User: The target is the Pathogenicity locus protein.

Target sequence: MSKKVNINENNKNKNDCIKELKTIPGVGVKIAEDLWQLGIRSIDDLCLTTADILYEKLEHHQSQHVDRCMLYVFRCIIYYASYTKHDKELLKWWNWTDEKLKTRT

Starting binder: GLRELAREFLRALRSGDAEAALRVVRRFIEAERDLTAEEVRRRAGPEAGEAQLVLQYLAYEARGFTDEEELLGMIREIVEDYQEKLAAQ

Predicted structure:
């Protein structure tokens, strides 16, 4: 039987994609679904974008203001995806506020 | 209001009581759904911040059809991180 990998990749792999994305610190069911809807299919895909771009896309996708805490989550998860070793404090998305970024240099 | 809910949430974090934190999240979803993020920030100030941000995050995640066990698990991880921070002081 021919695999329909390219045609049905989104359908066949959505649950697997969601499961992978939920392993990211700060990503639960809602945010994993959001990332999937925004075209993210793996943790590595997060290295291809920025937090500001994801945040803007999310507000556009939902056609409404999204709380700025989502920008902080997106900063954190891109950091997570960008390195193989992590500072434990930087896996806490609430440490990615504008104020904390300014003091971190 | 949101300030009162944020204070209750902070008390739950300080006491390590994830079920109390979950109850605050539910009340936030019911009571404060009309507030914008900008209104929340203005009322709480720039330093109100961490407990309120976490509360808003959990309310957002709860909309994803997260069952209560899963949401409670997320809250417990946050409580544990907060307790570790207190112990390091």
């Amino acid at each position: 039987m021919s695999k329909k990998v390219n045609i049905n990749e989104n359908n066949k792999n959505k649950n697997d994609c969601i499961k992978e994305l939920k392993t990211i610190p700060g990503v639960g069911v809602k945010i994993a679904e959001d990332l999937w809807q925004l075209g993210i299919r793996s943790i590595d895909d997060l290295c291809l974008t920025t937090a500001d771009i994801l945040y803007e896309k999310l507000e556009h996708h939902q056609s409404q203001h999204v709380d700025r805490c989502m920008l902080y989550v997106f900063r954190c998860i891109i950091y997570y995806a960008s390195y193989t070793k992590h500072d434990k404090e930087l896996l806490k998305w609430w440490n990615w506020t504008d104020e904390k970024l300014k003091t971190r240099t | 209001g949101l300030r009162e809910l944020a204070r209750e949430f902070l008390r739950a974090l300080r006491s390590g009581d994830a079920e109390a934190a979950l109850r605050v999240v539910r009340r936030f979803i019911e009571a404060e759904r009309d507030l914008t993020a900008e209104e929340v920030r203005r009322r709480a100030g720039p330093e109100a911040g961490e407990a309120q941000l976490v509360l808003q995050y959990l309310a957002y995640e709860a909309r994803g059809f997260t069952d209560e066990e899963e949401l409670l698990g997320m809250i417990r991880e946050i409580v544990e991180d907060y307790q570790e921070k207190l112990a390091a002081q």

Advisor: All structures and effects on binding discussed here are computed predictions, not measurements.

User: In the first round, is binding lost with the binder swap E61→K?

Advisor: Yes, predicted binding declines sharply. E61, on the binder's helix 4, hydrogen-bonds to the backbone of target G28, V29, K30 and I31. With lysine there, no reliable bound arrangement emerges. Backbone NH groups suit an acceptor such as glutamate, so a positive side chain that cannot accept hydrogen bonds is probably a mismatch. The starting binder remains the working design.

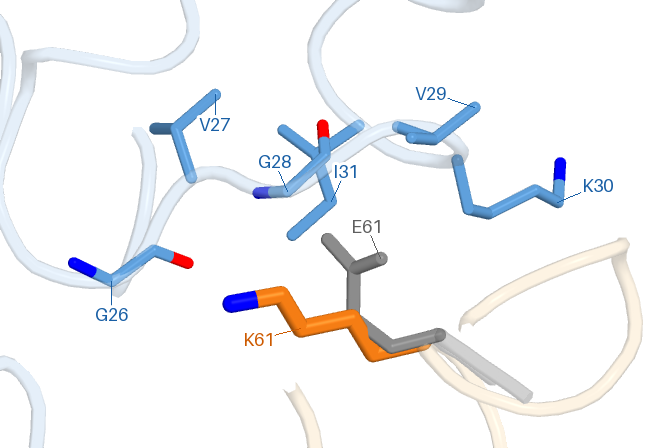
E61→K, with the old side chain in gray, the new one in orange and target residues G26 through I31 in blue. Only one of the repeated predictions is pictured each time, with dashes for its possible hydrogen bonds; the text goes by what most predictions agree on, which may be fewer bonds.

User: Would E70→D hurt the binder's grip on the target?

Advisor: No, binding is expected to hold steady. E70, on binder helix 5, forms a salt bridge with target K22, while the shorter aspartate makes no lasting contact. That bridge seems to contribute little. The swap is not kept.

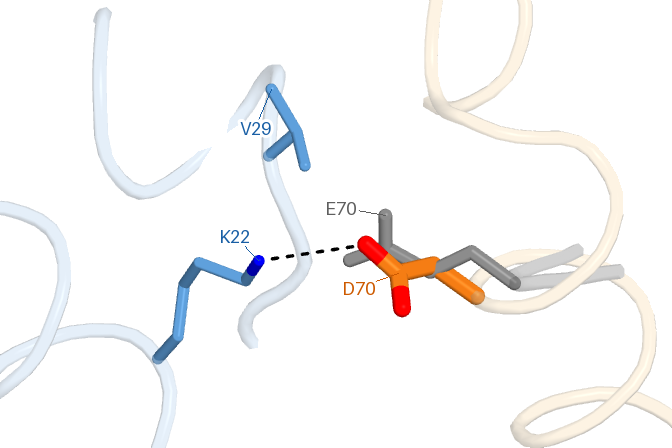
E70→D with target K22 and V29.

User: Is E61→D an upgrade?

Advisor: No, it is predicted to be a large downgrade. Glutamate's hydrogen bonds to the target backbone give way to a complex that cannot be modelled with confidence. Aspartate keeps the charge but is one carbon shorter, which suggests that negative charge alone is not enough and geometry matters too. E61 stays.

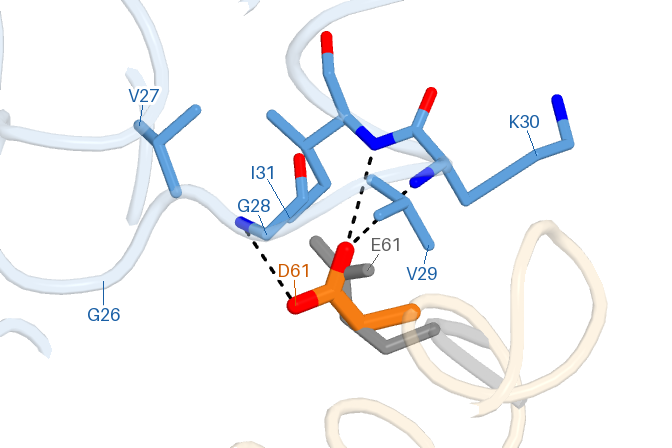
E61→D beside target G26 through I31.

User: Is binding lost with G64→A?

Advisor: No, it is preserved in the prediction. G64, on binder helix 4, only grazes target V29 and K30. Alanine adds a methyl group that rests against that lysine, but so small a contact apparently makes little difference. The working design keeps glycine.

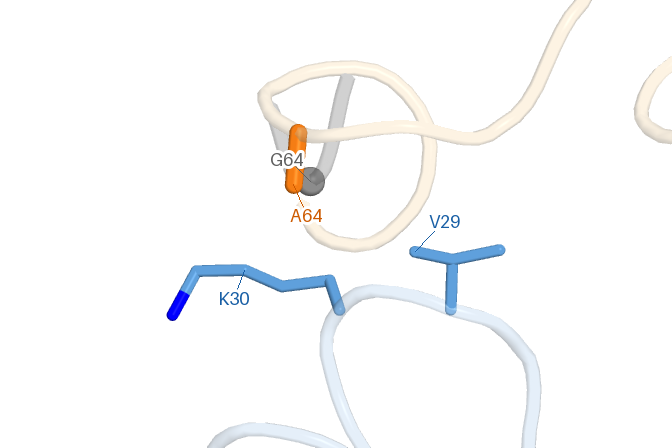
G64→A with target V29 and K30.

User: Would E47→R/Q56→K/E61→L/E70→D hurt the binder's grip?

Advisor: Yes, it is expected to weaken binding severely, leaving no dependable placement on the target. Beforehand, binder loop residue E47 has no stable contact, Q56 on helix 4 hydrogen-bonds to target D67, E61 holds the target backbone and E70 pairs with target K22. Leucine's side chain cannot hydrogen-bond, so E61→L is a plausible culprit, but this round does not separate the swaps. None is kept.

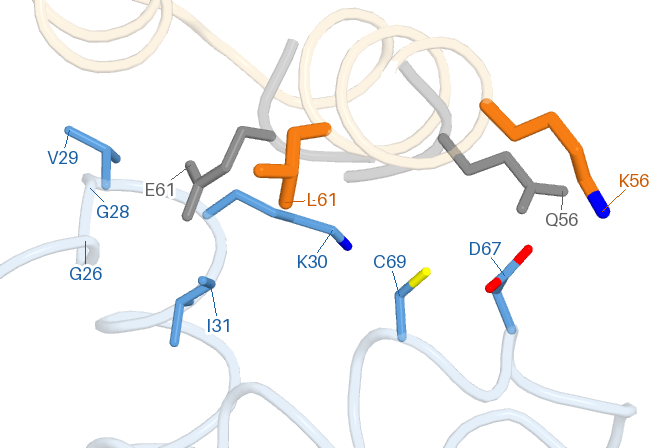
Q56→K/E61→L with target residues including G28 through I31 and D67.

User: Is Y60→V an upgrade?

Advisor: No, it is a predicted downgrade. Y60, on binder helix 4, hydrogen-bonds to target K30, D34 and Q62 and also lies against I31 and M70. Valine, smaller and without a hydroxyl, just brushes target K30 and M70. Binder E61 also loses its packing against target K30 and its hydrogen bond to the I31 backbone, so the tyrosine may help seat its neighbour. Y60 stays.

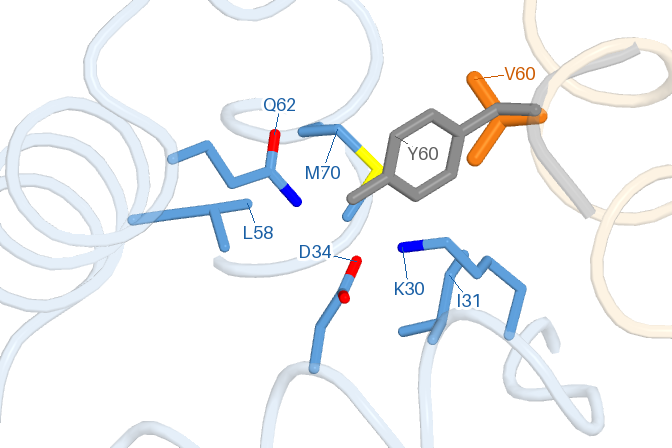
Y60→V among target K30, I31, D34, L58, Q62 and M70.

User: Is binding lost with L53→D?

Advisor: No, predicted binding improves. L53, on binder helix 4, sits against target Y72 and W93. Aspartate keeps the contact with W93, gives up Y72 and lies close to the target's D67, which is also negative. These contacts do not explain the gain. L53→D enters the working design.

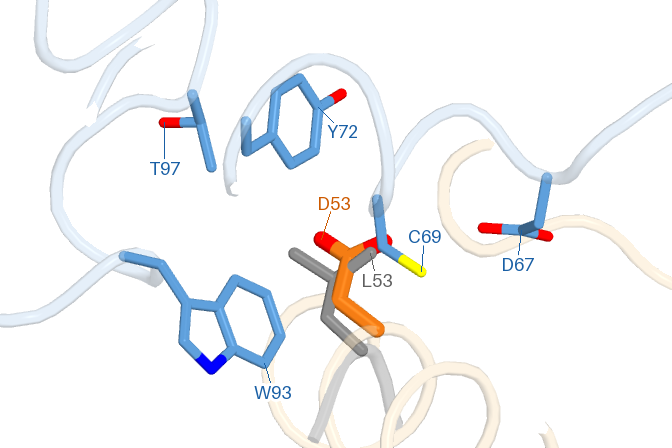
L53→D with target D67, C69, Y72, W93 and T97.

User: Would A31→V/D53→L/V54→I/E61→N loosen that design's grip?

Advisor: No, modelled binding holds about steady. Binder position 31, on helix 2, makes no sustained contact either way. On helix 4, the restored leucine touches target C69 and Y72 as well as W93, and isoleucine reaches target W93 and W94 where valine meets only W93. N61 rests against target I31 but loses glutamate's backbone hydrogen bonds. Elsewhere, binder E70 gains a hydrogen bond to the backbone of target V29, and binder Y60 loses one to target K30.

The added contacts may offset the losses, or asparagine may be a tolerable substitute; this round cannot tell which. The working design is unchanged.

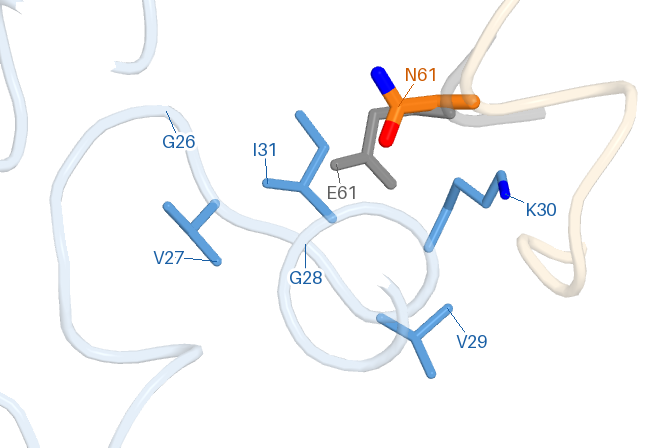
E61→N beside target G26 through I31.

User: Is E70→D an upgrade now that the binder carries D53?

Advisor: No, it is predicted to be more of a sidegrade. In this working design, E70 only skims target K22, G28 and V29, and aspartate has no persistent contact. There seems to be little to lose, and E70 stays.

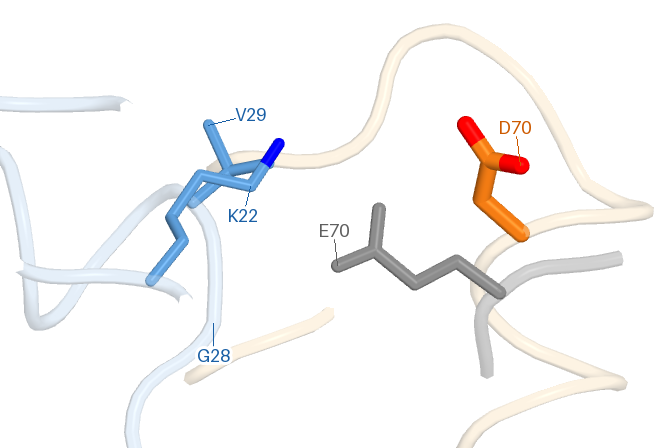
E70→D with target K22, G28 and V29.

User: Is binding lost with D81→W?

Advisor: No, it is computed to be preserved. D81, on binder helix 5, forms a salt bridge with target K92 and a hydrogen bond with W94, but sits near the target's negative E89. Tryptophan still lies against K92 and W94 and replaces those polar links with a hydrogen bond to E89. The lost attraction may be balanced by the new bond and relief from repulsion. D81 is retained.

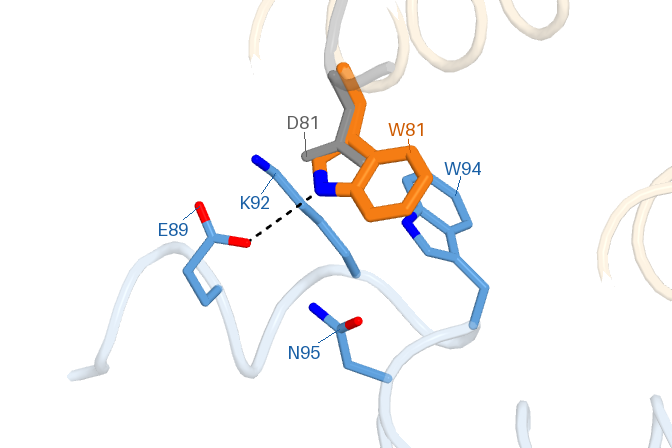
D81→W among target E89, K92, W94 and N95.

User: Would E70→Y hurt the binder's hold?

Advisor: No, predicted binding stays about level. Tyrosine settles against target G28, replacing glutamate's glancing contacts with K22, G28 and V29. Neither a shorter nor a bulkier side chain changes much, which suggests that binder position 70 is peripheral. The swap is set aside.

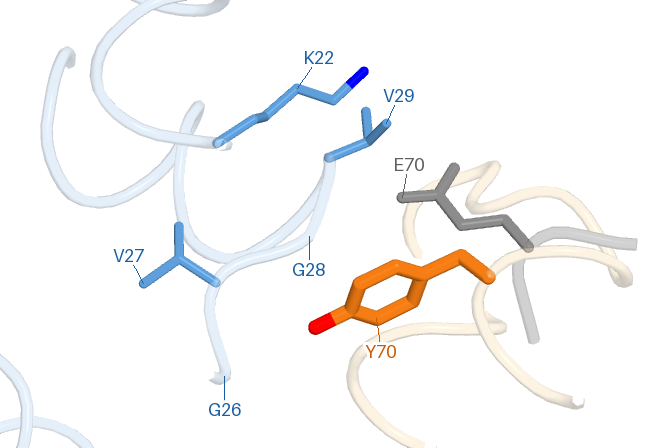
E70→Y with target K22 and G26 through V29.

User: Is Y57→G an upgrade?

Advisor: No, the prediction is a major downgrade. Y57, on binder helix 4, hydrogen-bonds to the backbone of target G26 and nestles against G26, I31, V73 and W93. With glycine, no convincing complex emerges. The ring probably ties the target's glycine-rich loop to its hydrophobic surface, and glycine may also destabilize the binder's helix. Y57 stays.

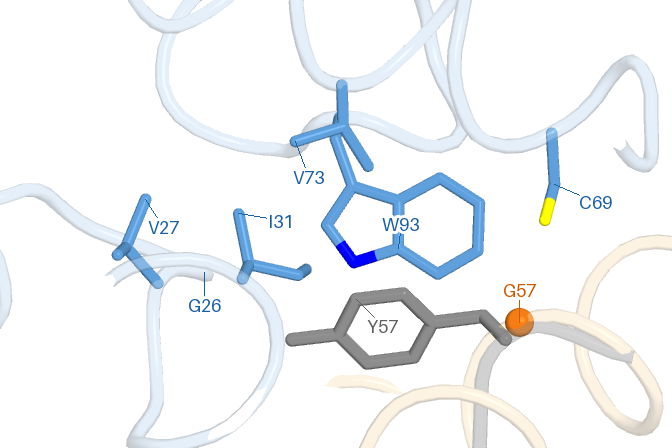
Y57→G with target G26, V27, I31, C69, V73 and W93.

User: Is binding lost with E61→R?

Advisor: Yes, computed binding falls steeply, and the binder's placement becomes uncertain. Arginine is bulky, positive and a hydrogen-bond donor, so, like lysine, it probably cannot stand in for glutamate against the backbone of target G28 through I31. The working design keeps E61.

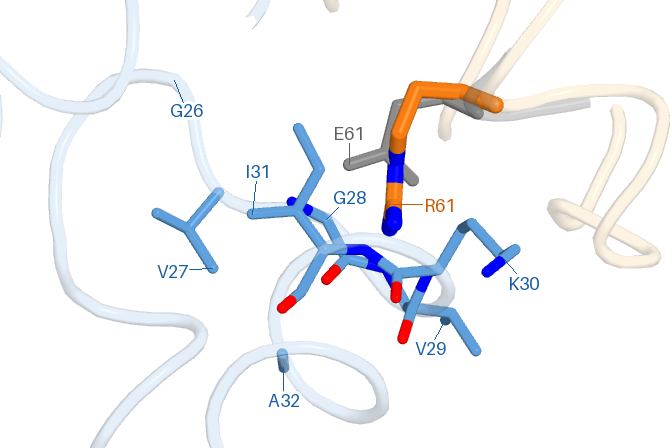
E61→R, laid onto the earlier design's pose, beside target G26 through A32.

User: Would V54→H hurt the binder's grip?

Advisor: No, it is predicted to improve it greatly. Valine at this helix 4 position contacts only target W93, whereas histidine lies against both W93 and W94. A flat ring plausibly suits the broad faces of these tryptophans. Binder D53 is also no longer close to target D67, which may ease repulsion. V54→H joins the working design.

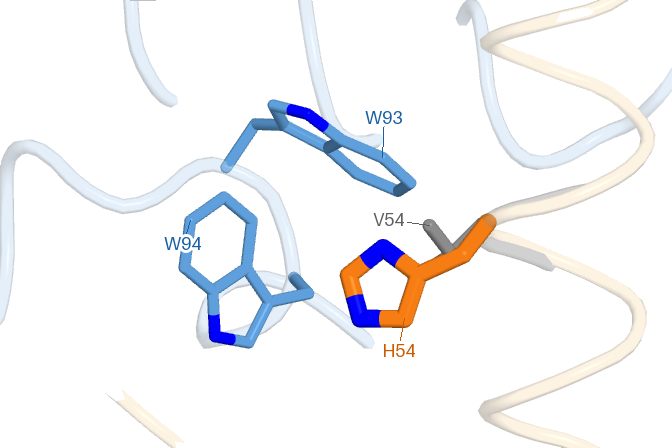
V54→H with target W93 and W94.

User: Is T66→E an upgrade?

Advisor: No, it is modelled as a sidegrade. Position 66 lies in a binder loop, where neither threonine nor glutamate keeps in contact with the target, so the added charge presumably has no partner. T66 stays.

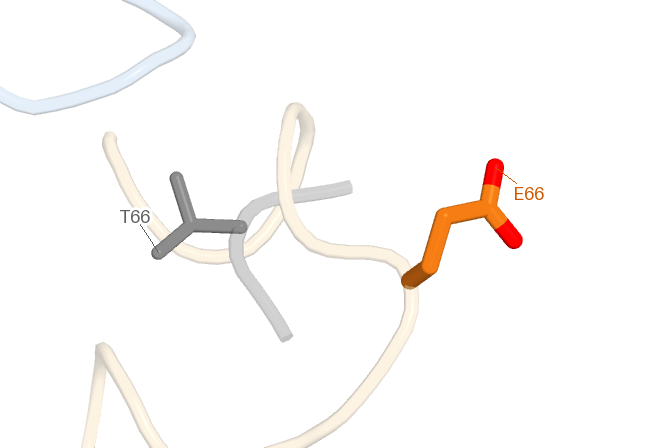
T66→E, with the old binder laid onto the new pose and no target residue near enough to draw.

User: Is binding lost with L35→M/H54→F/R63→Q/F65→M?

Advisor: No, there is a predicted gain. Like histidine, F54 contacts target W93 and W94, but with a more hydrophobic ring. Binder Q63, on helix 4, now leans on target K30, and binder M65, in the following loop, meets target V29; neither predecessor has a stable contact. Binder loop position 35 makes no lasting contact before or after, while binder R33 loses a salt bridge with target D67. Better packing may explain the gain, but no single swap can take the credit. All four are carried forward.

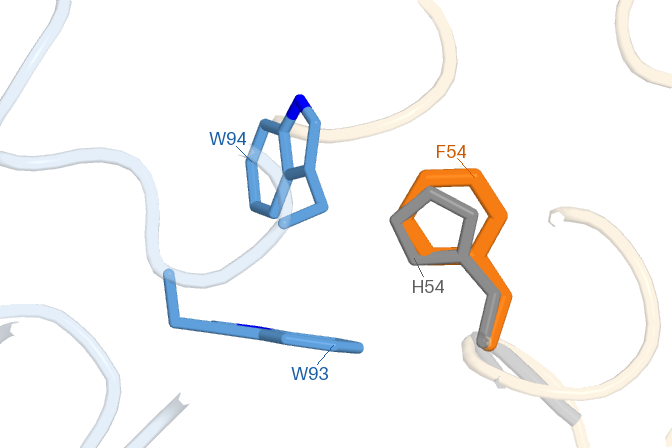
H54→F with target W93 and W94.

User: Would F54→D hurt the binder's grip?

Advisor: Yes, it is expected to weaken binding greatly. Phenylalanine rests against target W93 and W94, while aspartate hardly reaches them. The likely cost is lost aromatic packing, together with a charge placed beside a largely nonpolar surface. F54 stays.

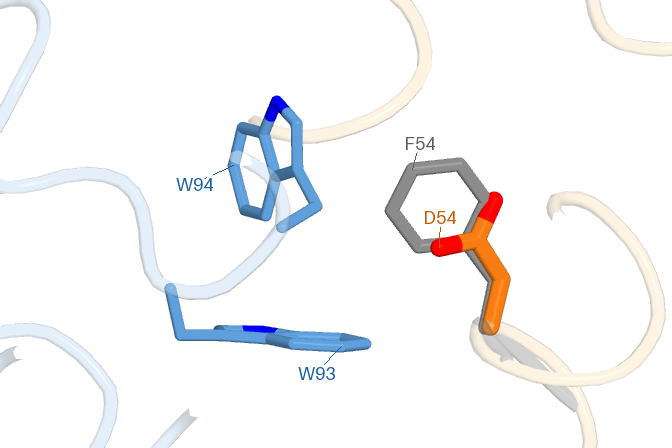
F54→D with target W93 and W94.

User: Which design comes out best overall?

Advisor: The working design carrying L35→M/L53→D/V54→F/R63→Q/F65→M relative to the start. It is predicted to bind far better than the starting binder, and its interface is modelled with confidence.

Final binder: GLRELAREFLRALRSGDAEAALRVVRRFIEAERDMTAEEVRRRAGPEAGEAQDFLQYLAYEAQGMTDEEELLGMIREIVEDYQEKLAAQ

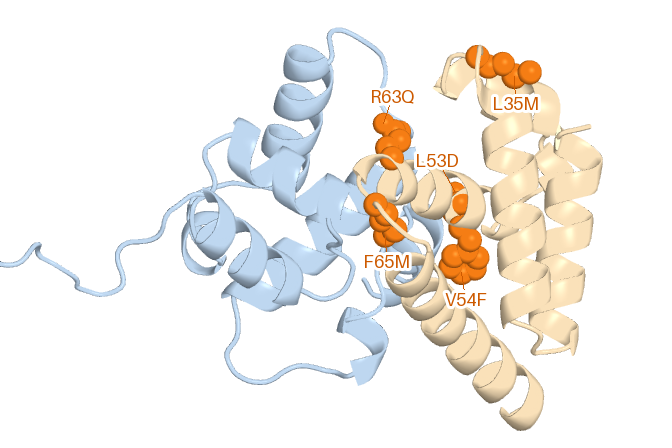
The whole final complex, with the target in pale blue, the binder in pale orange and side chains that differ from the start as orange spheres.

User: What does this target want from a binder?

Advisor: The predictions favor an interface carried by binder helix 4, especially positions 54, 57, 60 and 61. At 54 they favor a ring against target W93 and W94: histidine helps greatly on its own, and phenylalanine appears in the best combination. Tyrosine suits 57, where it spans target G26, I31, V73 and W93, and also 60, where it combines packing with hydrogen bonds to target D34 and Q62. Glutamate suits 61, accepting hydrogen bonds from the backbone of target G28 through I31; asparagine is tolerated in one combination but is untested alone. Aspartate is favored over leucine at binder position 53, for reasons the contacts leave unclear.

The swaps tried at binder positions 64, 66, 70 and 81 make little predicted difference. The changes to avoid are stripping the rings from 57 or 60, placing aspartate at 54, and giving 61 either a positive charge or the shorter aspartate.